Side-chain changes in a nanobody designed against a winged helix-turn-helix protein

The nanobody covers a surface formed by two stretches of its target, a winged helix-turn-helix domain-containing protein from Natrialbaceae. One is the end of a helix and the proline-containing loop after it. The other comprises two strands and the start of the following helix.

Target sequence: MTIETRPDPPQSQTALFELLSDETRLAIVRELYRHERTNPAAPGISFSSLGKRLDVDDSGRFNYHLRRLRGSLVEKRGDRYVLTTLGIRLGAFVVDEPVSLSVFDGSSREH

Starting nanobody sequence: QVQLVESGGGLVQAGGSLRLSCAASGFAFSLRTMRWYRQAPGKEREWVAAISGISGSAYYADSVKGRFTISRDNAKNTVYLQMNSLKPEDTAVYYCNVIAEDSGGNLREYWGQGTQVTVSA

Backbone model:
């Protein structure tokens, strides 16, 4: 047992899902994931570029959300933000997996 | 622990071909972008090619487009650099590169030991 004990699994799971329950935090993860997919020579996106891509109107609130994601889904490397491995997995779940509102659409019974 | 081990370098005449390999371990290889860099004597290390883990899309520096091909085998945790139509100016130590988490979960940049490629006129 380490001196730094992990949180209780139910609370830890709740905290993890809470991170993605906010529209801004979800948009950050999606944009970083799409950037990782296109694989430009320089991994990650700077604070200003990411804010511009997401059309942020309040940089202070944007920074707050970035800080909330750091240490779990996002990390800062130099002046760029990069997804952690967990962040990539969750980004793939949101972007690439068929988790869409159409799953709950009545028309999905068509075929 | 993240490890990258390059191999396949050697001496080749101009116009020849070589295939470099980089065996990787200690991180989620299939999810991470893998890169090749090179460093000629007395010069700065320069980027050569990259391949996305997610999309498999490949990217190249202008100096090697059409001559070099980067590829990956996720089952073997290995990235390759096929180098064709080699020129004396391709002479360099070639390095494999990745950004991945260390054991503490912090993103770090990792480099292999390098493999020497020498192209004679």
């Amino acid at each position: 047992m380490t001196i730094e004990t992990r949180p209780d699994p139910p609370q830890s799971q709740t905290a993890l899902f809470e991170l993605l329950s906010d529209e801004t935090r979800l948009a950050i993860v999606r944009e970083l994931y799409r950037h990782e997919r296109t694989n430009p020579a320089a991994p990650g996106i700077s604070f200003s570029s990411l804010g511009k891509r997401l059309d942020v109107d309040d940089s202070g609130r944007f920074n707050y959300h970035l800080r909330r994601l750091r240490g779990s889904l996002v990390e800062k490397r130099g002046d760029r933000y990069v997804l952690t491995t967990l962040g990539i997995r969750l980004g793939a779940f949101v972007v690439d997996e068929p988790v869409s509102l159409s799953v709950f659409d009545g028309s999905s019974r068509e075929h | 622990q993240v490890q990258l081990v390059e191999s396949g370098g050697g001496l080749v005449q101009a116009g020849g071909s070589l295939r470099l390999s980089c065996a990787a371990s200690g991180f989620a290889f299939s999810l991470r972008t893998m890169r090749w860099y090179r460093q000629a004597p007395g010069k700065e290390r320069e980027w050569v090619a990259a391949i996305s883990g997610i999309s498999g899309s490949a990217y190249y520096a202008d100096s090697v487009k059409g001559r070099f091909t980067i590829s990956r085998d996720n089952a073997k945790n290995t990235v390759y650099l096929q180098m064709n139509s080699l020129k004396p100016e391709d002479t360099a130590v070639y390095y494999c590169n990745v950004i991945a988490e260390d054991s503490g979960g912090n993103l770090r940049e990792y480099w292999g030991q390098g493999t020497q490629v020498t192209v004679s006129a």

Residues are numbered sequentially along each chain, without an antibody numbering scheme. All structures and effects on binding come from computational prediction rather than measurement. Each variant is made from, and compared with, the working design, which is the best so far; a change is carried forward only if it improves on that design.

The first variant, R32A, truncates a CDR1 arginine that hydrogen-bonds to the target's T85 and L83 backbone and rests against I88. Our calculations indicate that the change strongly disfavors complex formation. No reliable binding pose emerges, probably because alanine has neither the reach nor the side-chain donors for those bonds.

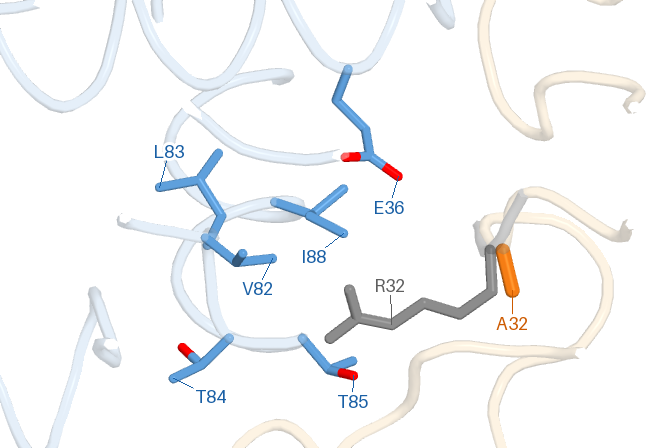
R32A laid onto the earlier pose, with the old side chain gray, the new one orange, and target residues including L83, T85 and I88 blue. These views use one predicted model apiece and draw its polar contacts as dashes; the discussion ignores those that don't recur across predictions.

In CDR3, E109P replaces a glutamate that forms a salt bridge with the target's R77. Following this change, the target is predicted to be bound less well than by the working design. The new contacts are uncertain, but proline removes the negative charge and may also constrain the backbone.

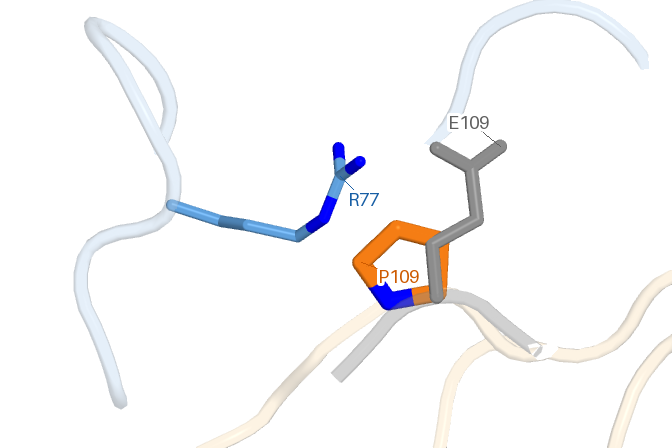
E109P beside target residue R77.

S57N alters a CDR2 serine that has no consistent contact with the target. In the model, it likely disfavors complex formation. The variant cannot be placed with confidence, and the contacts do not explain the loss.

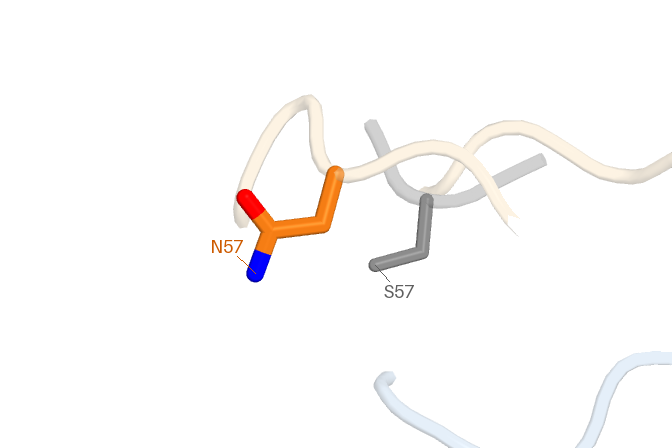
S57N, with no target residue near enough to be drawn.

L107H puts histidine in place of a CDR3 leucine lying against E75 and V82 on the target's strands. The change seems to hurt predicted binding greatly. The complex is poorly defined, perhaps because a rigid, polar ring fits badly where leucine meets the nonpolar V82.

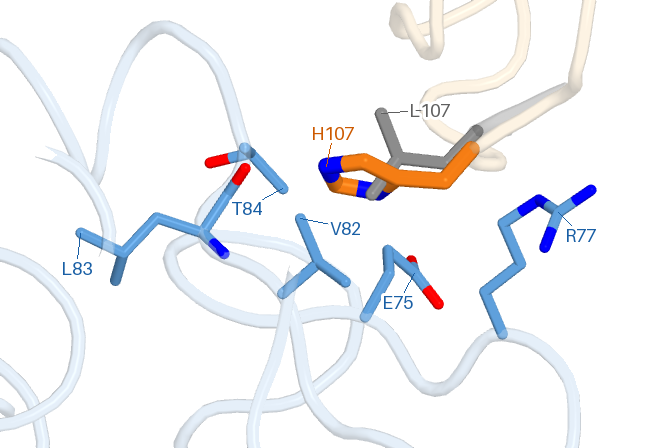
L107H laid onto the earlier pose, near target residues E75, R77 and V82.

E101F replaces a CDR3 glutamate that touches the target's T84 and T85 and hydrogen-bonds to both the backbone and side chain of T85. Our calculations indicate that this strongly disfavors complex formation. No dependable pose is found. Phenylalanine cannot make those bonds, and its bulk may add to the cost.

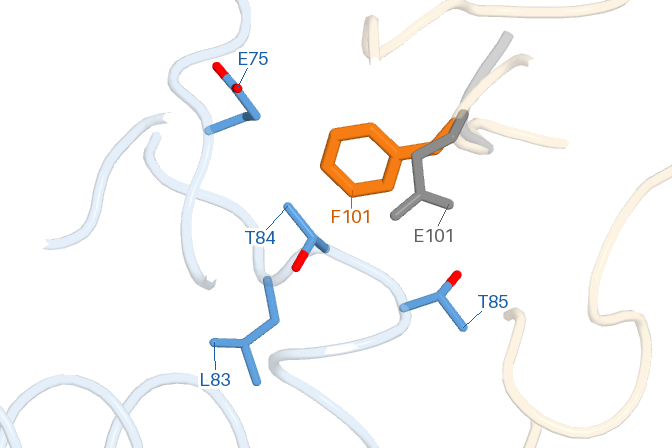
E101F laid onto the earlier pose, near target residues T84 and T85.

L107D exchanges the binder's leucine over target residues E75 and V82 for aspartate. With this change, the target is expected to be bound far worse than by the working design. The docking is uncertain; plausibly, nonpolar contact is lost while the new carboxylate repels E75.

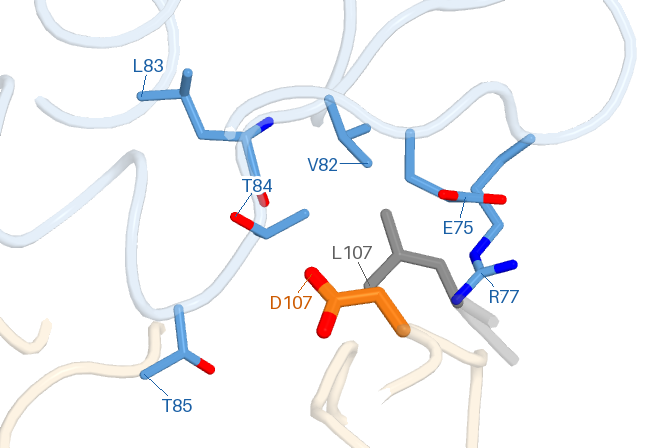
L107D with target residues including E75, R77 and V82.

E109W substitutes tryptophan for the binder's glutamate paired with target R77. By prediction, it likely disfavors complex formation by a wide margin. No clear arrangement results. Although an aromatic ring can stack on arginine, it apparently cannot replace the charge pair here.

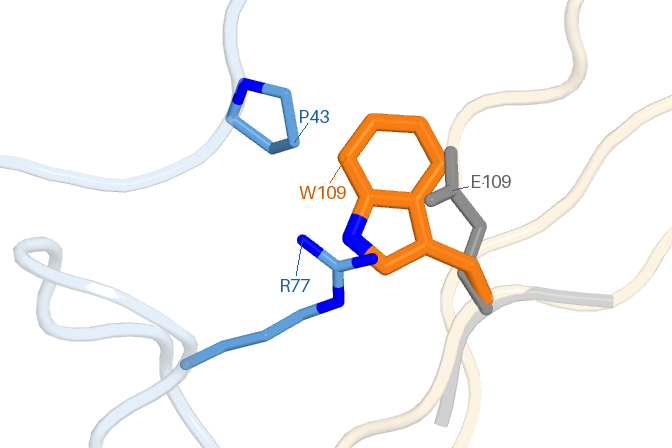
E109W laid onto the earlier pose, beside target residues P43 and R77.

S52L enlarges a CDR2 serine that only grazes the target's R37. The change seems to do essentially nothing to predicted binding and is not kept. Leucine lies against R37, while the binder's R32 gains packing against target T84 and T85, and its L107 against T84. Added contact evidently need not mean a better interface.

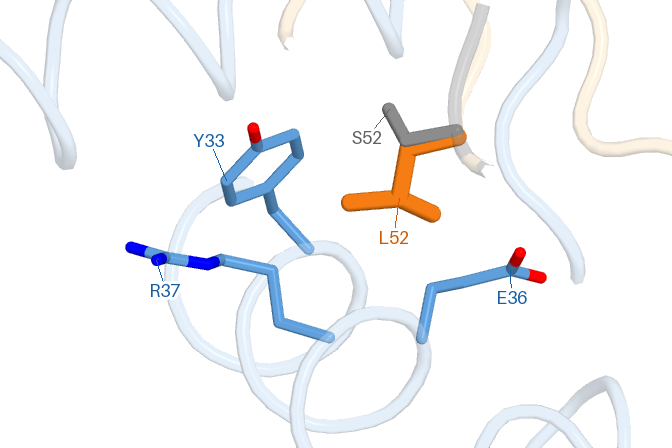
S52L, with the old binder laid onto the new pose, near target residues Y33, E36 and R37.

E101I places isoleucine where the binder's glutamate hydrogen-bonds to target T85. Our calculations indicate that complex formation is strongly disfavored. The pose is unresolved, as with phenylalanine, which suggests that the lost polar bonds matter more than the shape of the replacement.

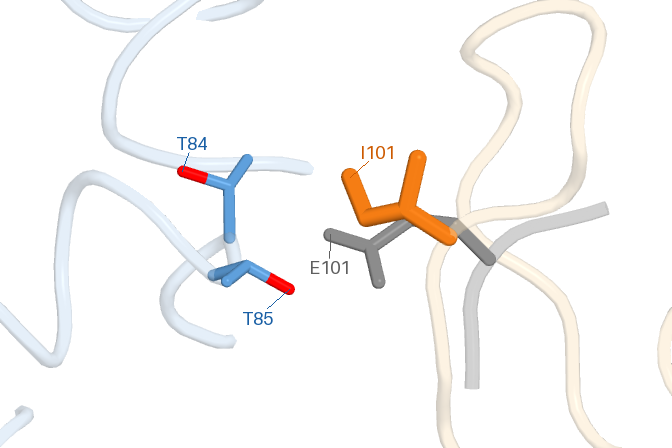
E101I beside target residues T84 and T85.

R32S trades the binder's arginine, which contacts target L83, T85 and I88, for a small polar residue. Following this change, the target is predicted to be bound much more weakly. The model settles on no convincing pose. Serine can hydrogen-bond but, like alanine, is presumably too short to span the gap.

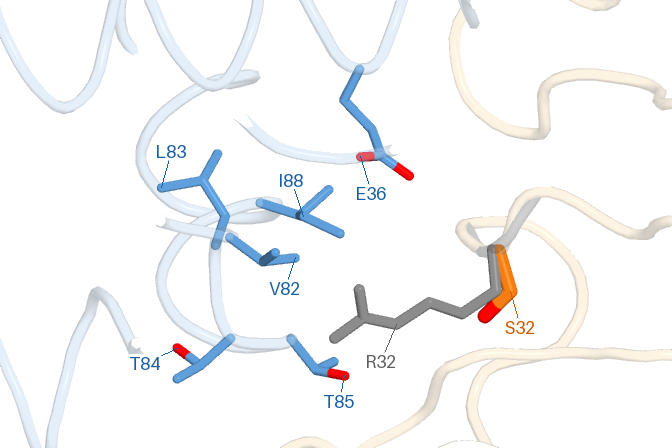
R32S laid onto the earlier pose, near target residues L83, T85 and I88.

S52R introduces arginine at the binder's serine that brushes target R37. It likely disfavors complex formation, and the computed loss is large. Its contacts cannot be assigned. Since leucine is tolerated here, the cause may be arginine's greater length or its positive charge next to R37.

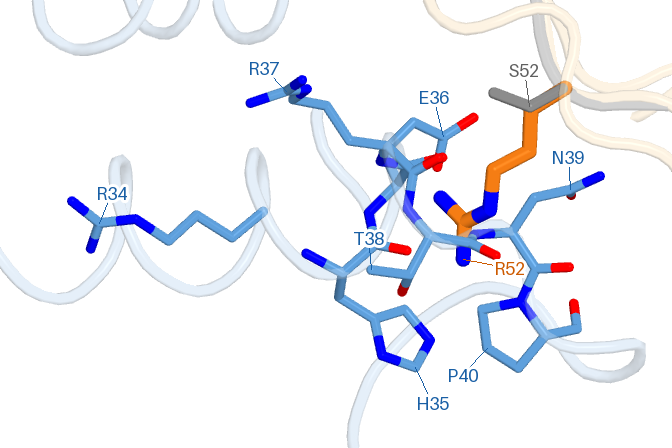
R52 of the S52R variant laid onto the earlier pose, near target residues E36, R37, T38 and P40.

E101S offers a hydroxyl in place of the binder's carboxylate at target T84 and T85. The change seems to hurt modelled binding severely. No trustworthy pose remains, suggesting that polarity alone is insufficient and that the site needs more reach, a negative charge, or both.

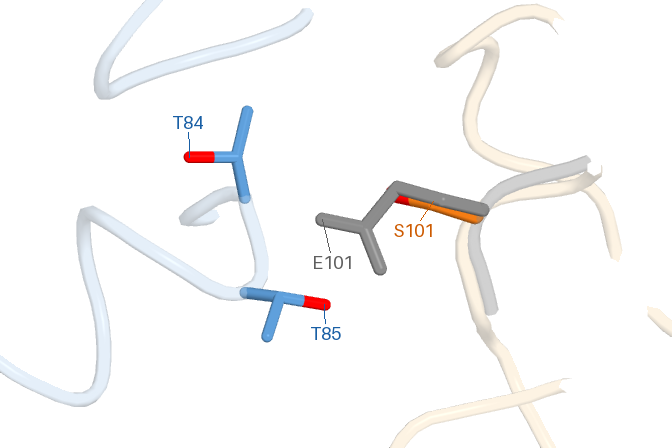
E101S beside target residues T84 and T85.

E101D shortens the same glutamate, the partner of target T85, by one methylene. Our calculations indicate that this favors complex formation, and the variant becomes the working design. Aspartate preserves the contact with T84 and the hydrogen bonds to T85. Elsewhere, the binder's T33 gains contact with target P40, while its Y59 loses contact with T38. A carboxylate suits the start of a helix, where T85 sits and backbone amides are exposed, and the shorter side chain may hold it there with less loss of flexibility.

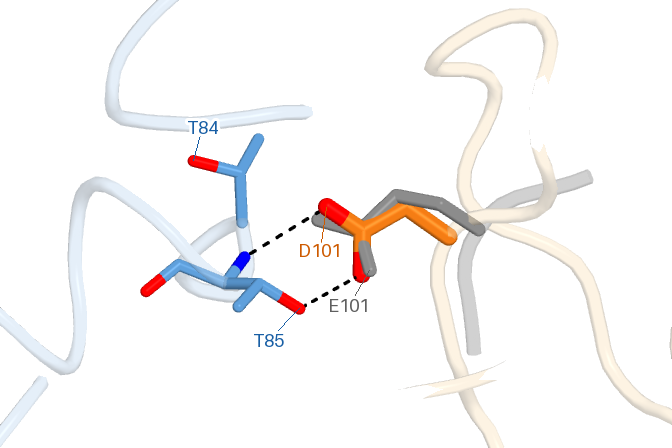
E101D beside target residues T84 and T85.

L107P replaces the binder's leucine, which now touches target E75, R77 and V82. Following this change, the target is predicted to be bound about as well as before, so leucine stays. Proline contacts E75, V82 and T84, and the binder's Y59 regains target T38. Set beside histidine and aspartate, this suggests that nonpolar character matters more here than exact shape.

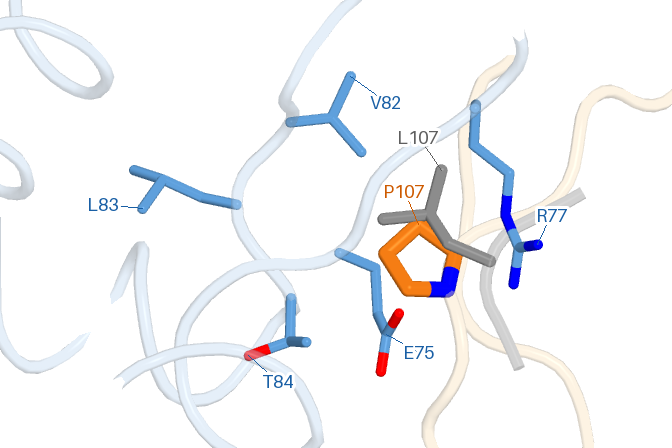
L107P with target residues including E75, V82 and T84.

T33S removes a methyl group from a CDR1 threonine that rests on the target's P40. It likely favors complex formation, with a large computed gain, and joins E101D in the working design. Serine keeps the P40 contact and hydrogen-bonds to target E36, as threonine does in the starting design. The binder's R35 and A50 gain contact with target A41, and its S52 bonds to the backbone of R37. Losing the methyl may let this whole face settle closer to the target's helix end and loop.

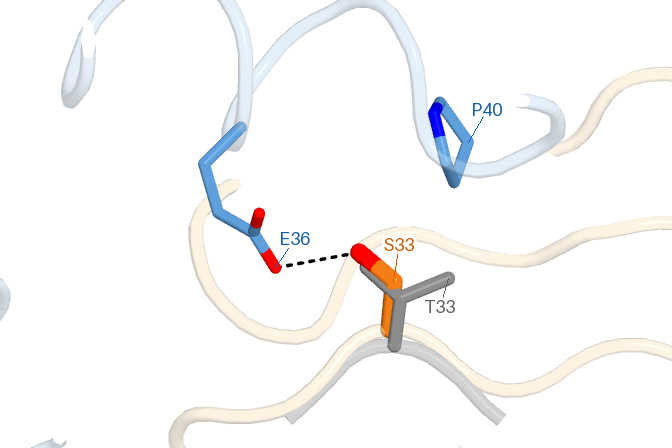
T33S beside target residues E36 and P40.

S52T adds a methyl group to the binder's serine, which now bonds to the target's R37 backbone and touches P40. The change seems to hurt predicted binding, and serine is retained. Threonine contacts R37 and P40 without the hydrogen bond, and the binder's I54 loses contact with target E36. Branching close to the backbone may turn the hydroxyl away from its partner.

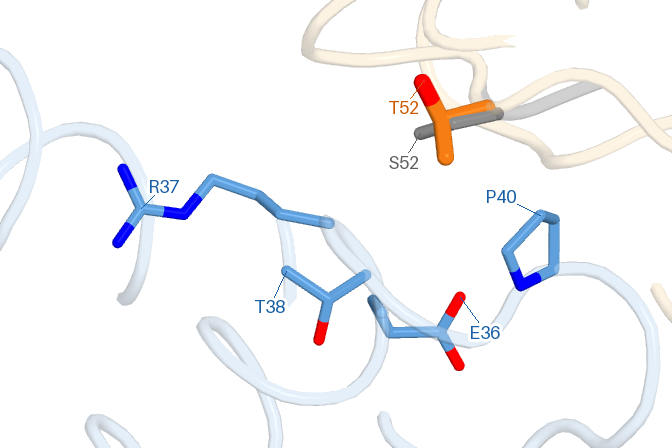
S52T among target residues E36, R37, T38 and P40.

D101I replaces the binder's aspartate, hydrogen-bonded to target T85, with isoleucine. Our calculations indicate that this strongly disfavors complex formation, and aspartate stays. The pose again becomes uncertain, so the gain from T33S apparently does not make the carboxylate dispensable.

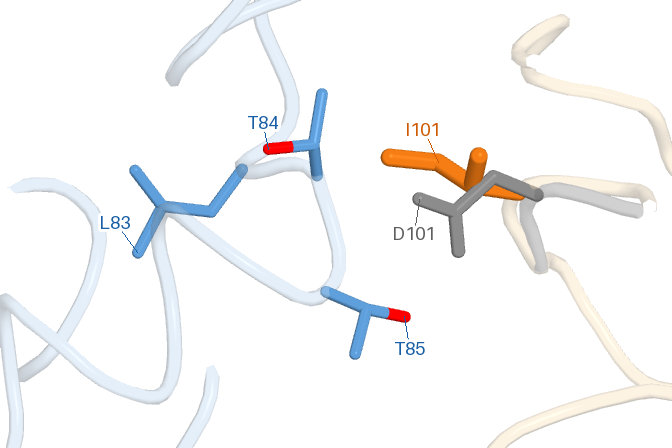
D101I laid onto the earlier pose, near target residues L83, T84 and T85.

Y59F removes the hydroxyl from a CDR2 tyrosine that, in the working design, bonds to the target's T38 backbone and lies against T38 and P40. Following this change, the target is expected to be bound about equally well, and tyrosine is kept. Phenylalanine still covers both residues, which implies that the hydrogen bond contributes little.

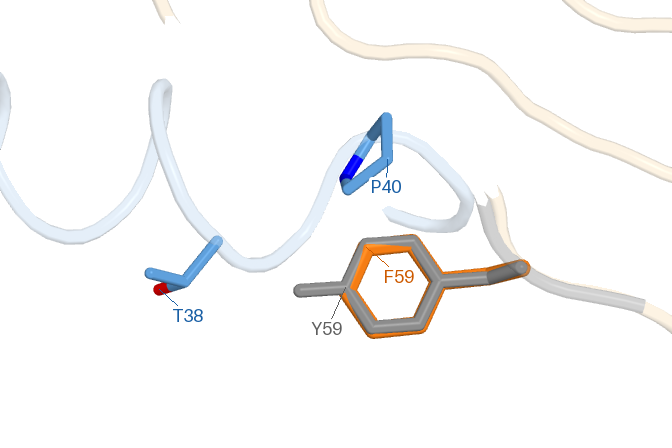
Y59F beside target residues T38 and P40.

The best design overall carries T33S and E101D. Its interface is modelled with confidence, and it is predicted to bind far better than the starting nanobody.

Final sequence: QVQLVESGGGLVQAGGSLRLSCAASGFAFSLRSMRWYRQAPGKEREWVAAISGISGSAYYADSVKGRFTISRDNAKNTVYLQMNSLKPEDTAVYYCNVIADDSGGNLREYWGQGTQVTVSA

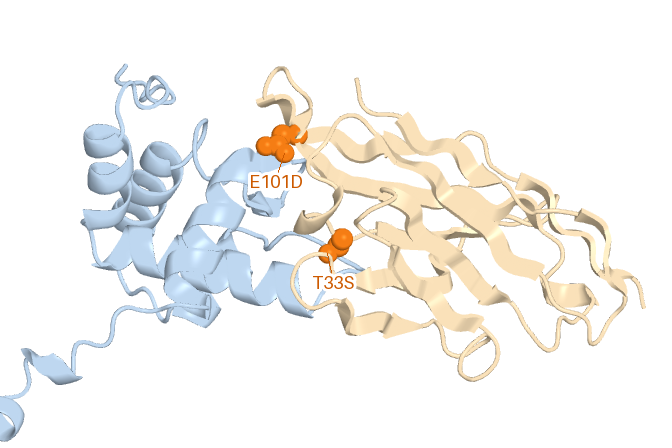
The whole final complex, with the target pale blue, the binder pale orange, and the side chains changed by T33S and E101D as orange spheres.

Along the target's strands and the helix after them, the predictions favor a binder with a carboxylate at 101, preferably aspartate, to bond with target T85, and arginine at 32 to reach the target's L83 backbone. They also favor glutamate at 109 opposite target R77, and a nonpolar residue, leucine or proline, at 107 over target V82. At the target's helix end and loop, from E36 to A41, they favor serine at binder position 33 and serine over threonine at 52, while either tyrosine or phenylalanine serves at 59.

The same predictions argue against uncharged replacements at binder positions 101 and 109, short side chains at 32, histidine or aspartate at 107, and arginine at 52. Asparagine at 57 is also disfavored, for no evident reason. On this surface, the predicted gains come from trimming a side chain by one carbon while keeping its polar group.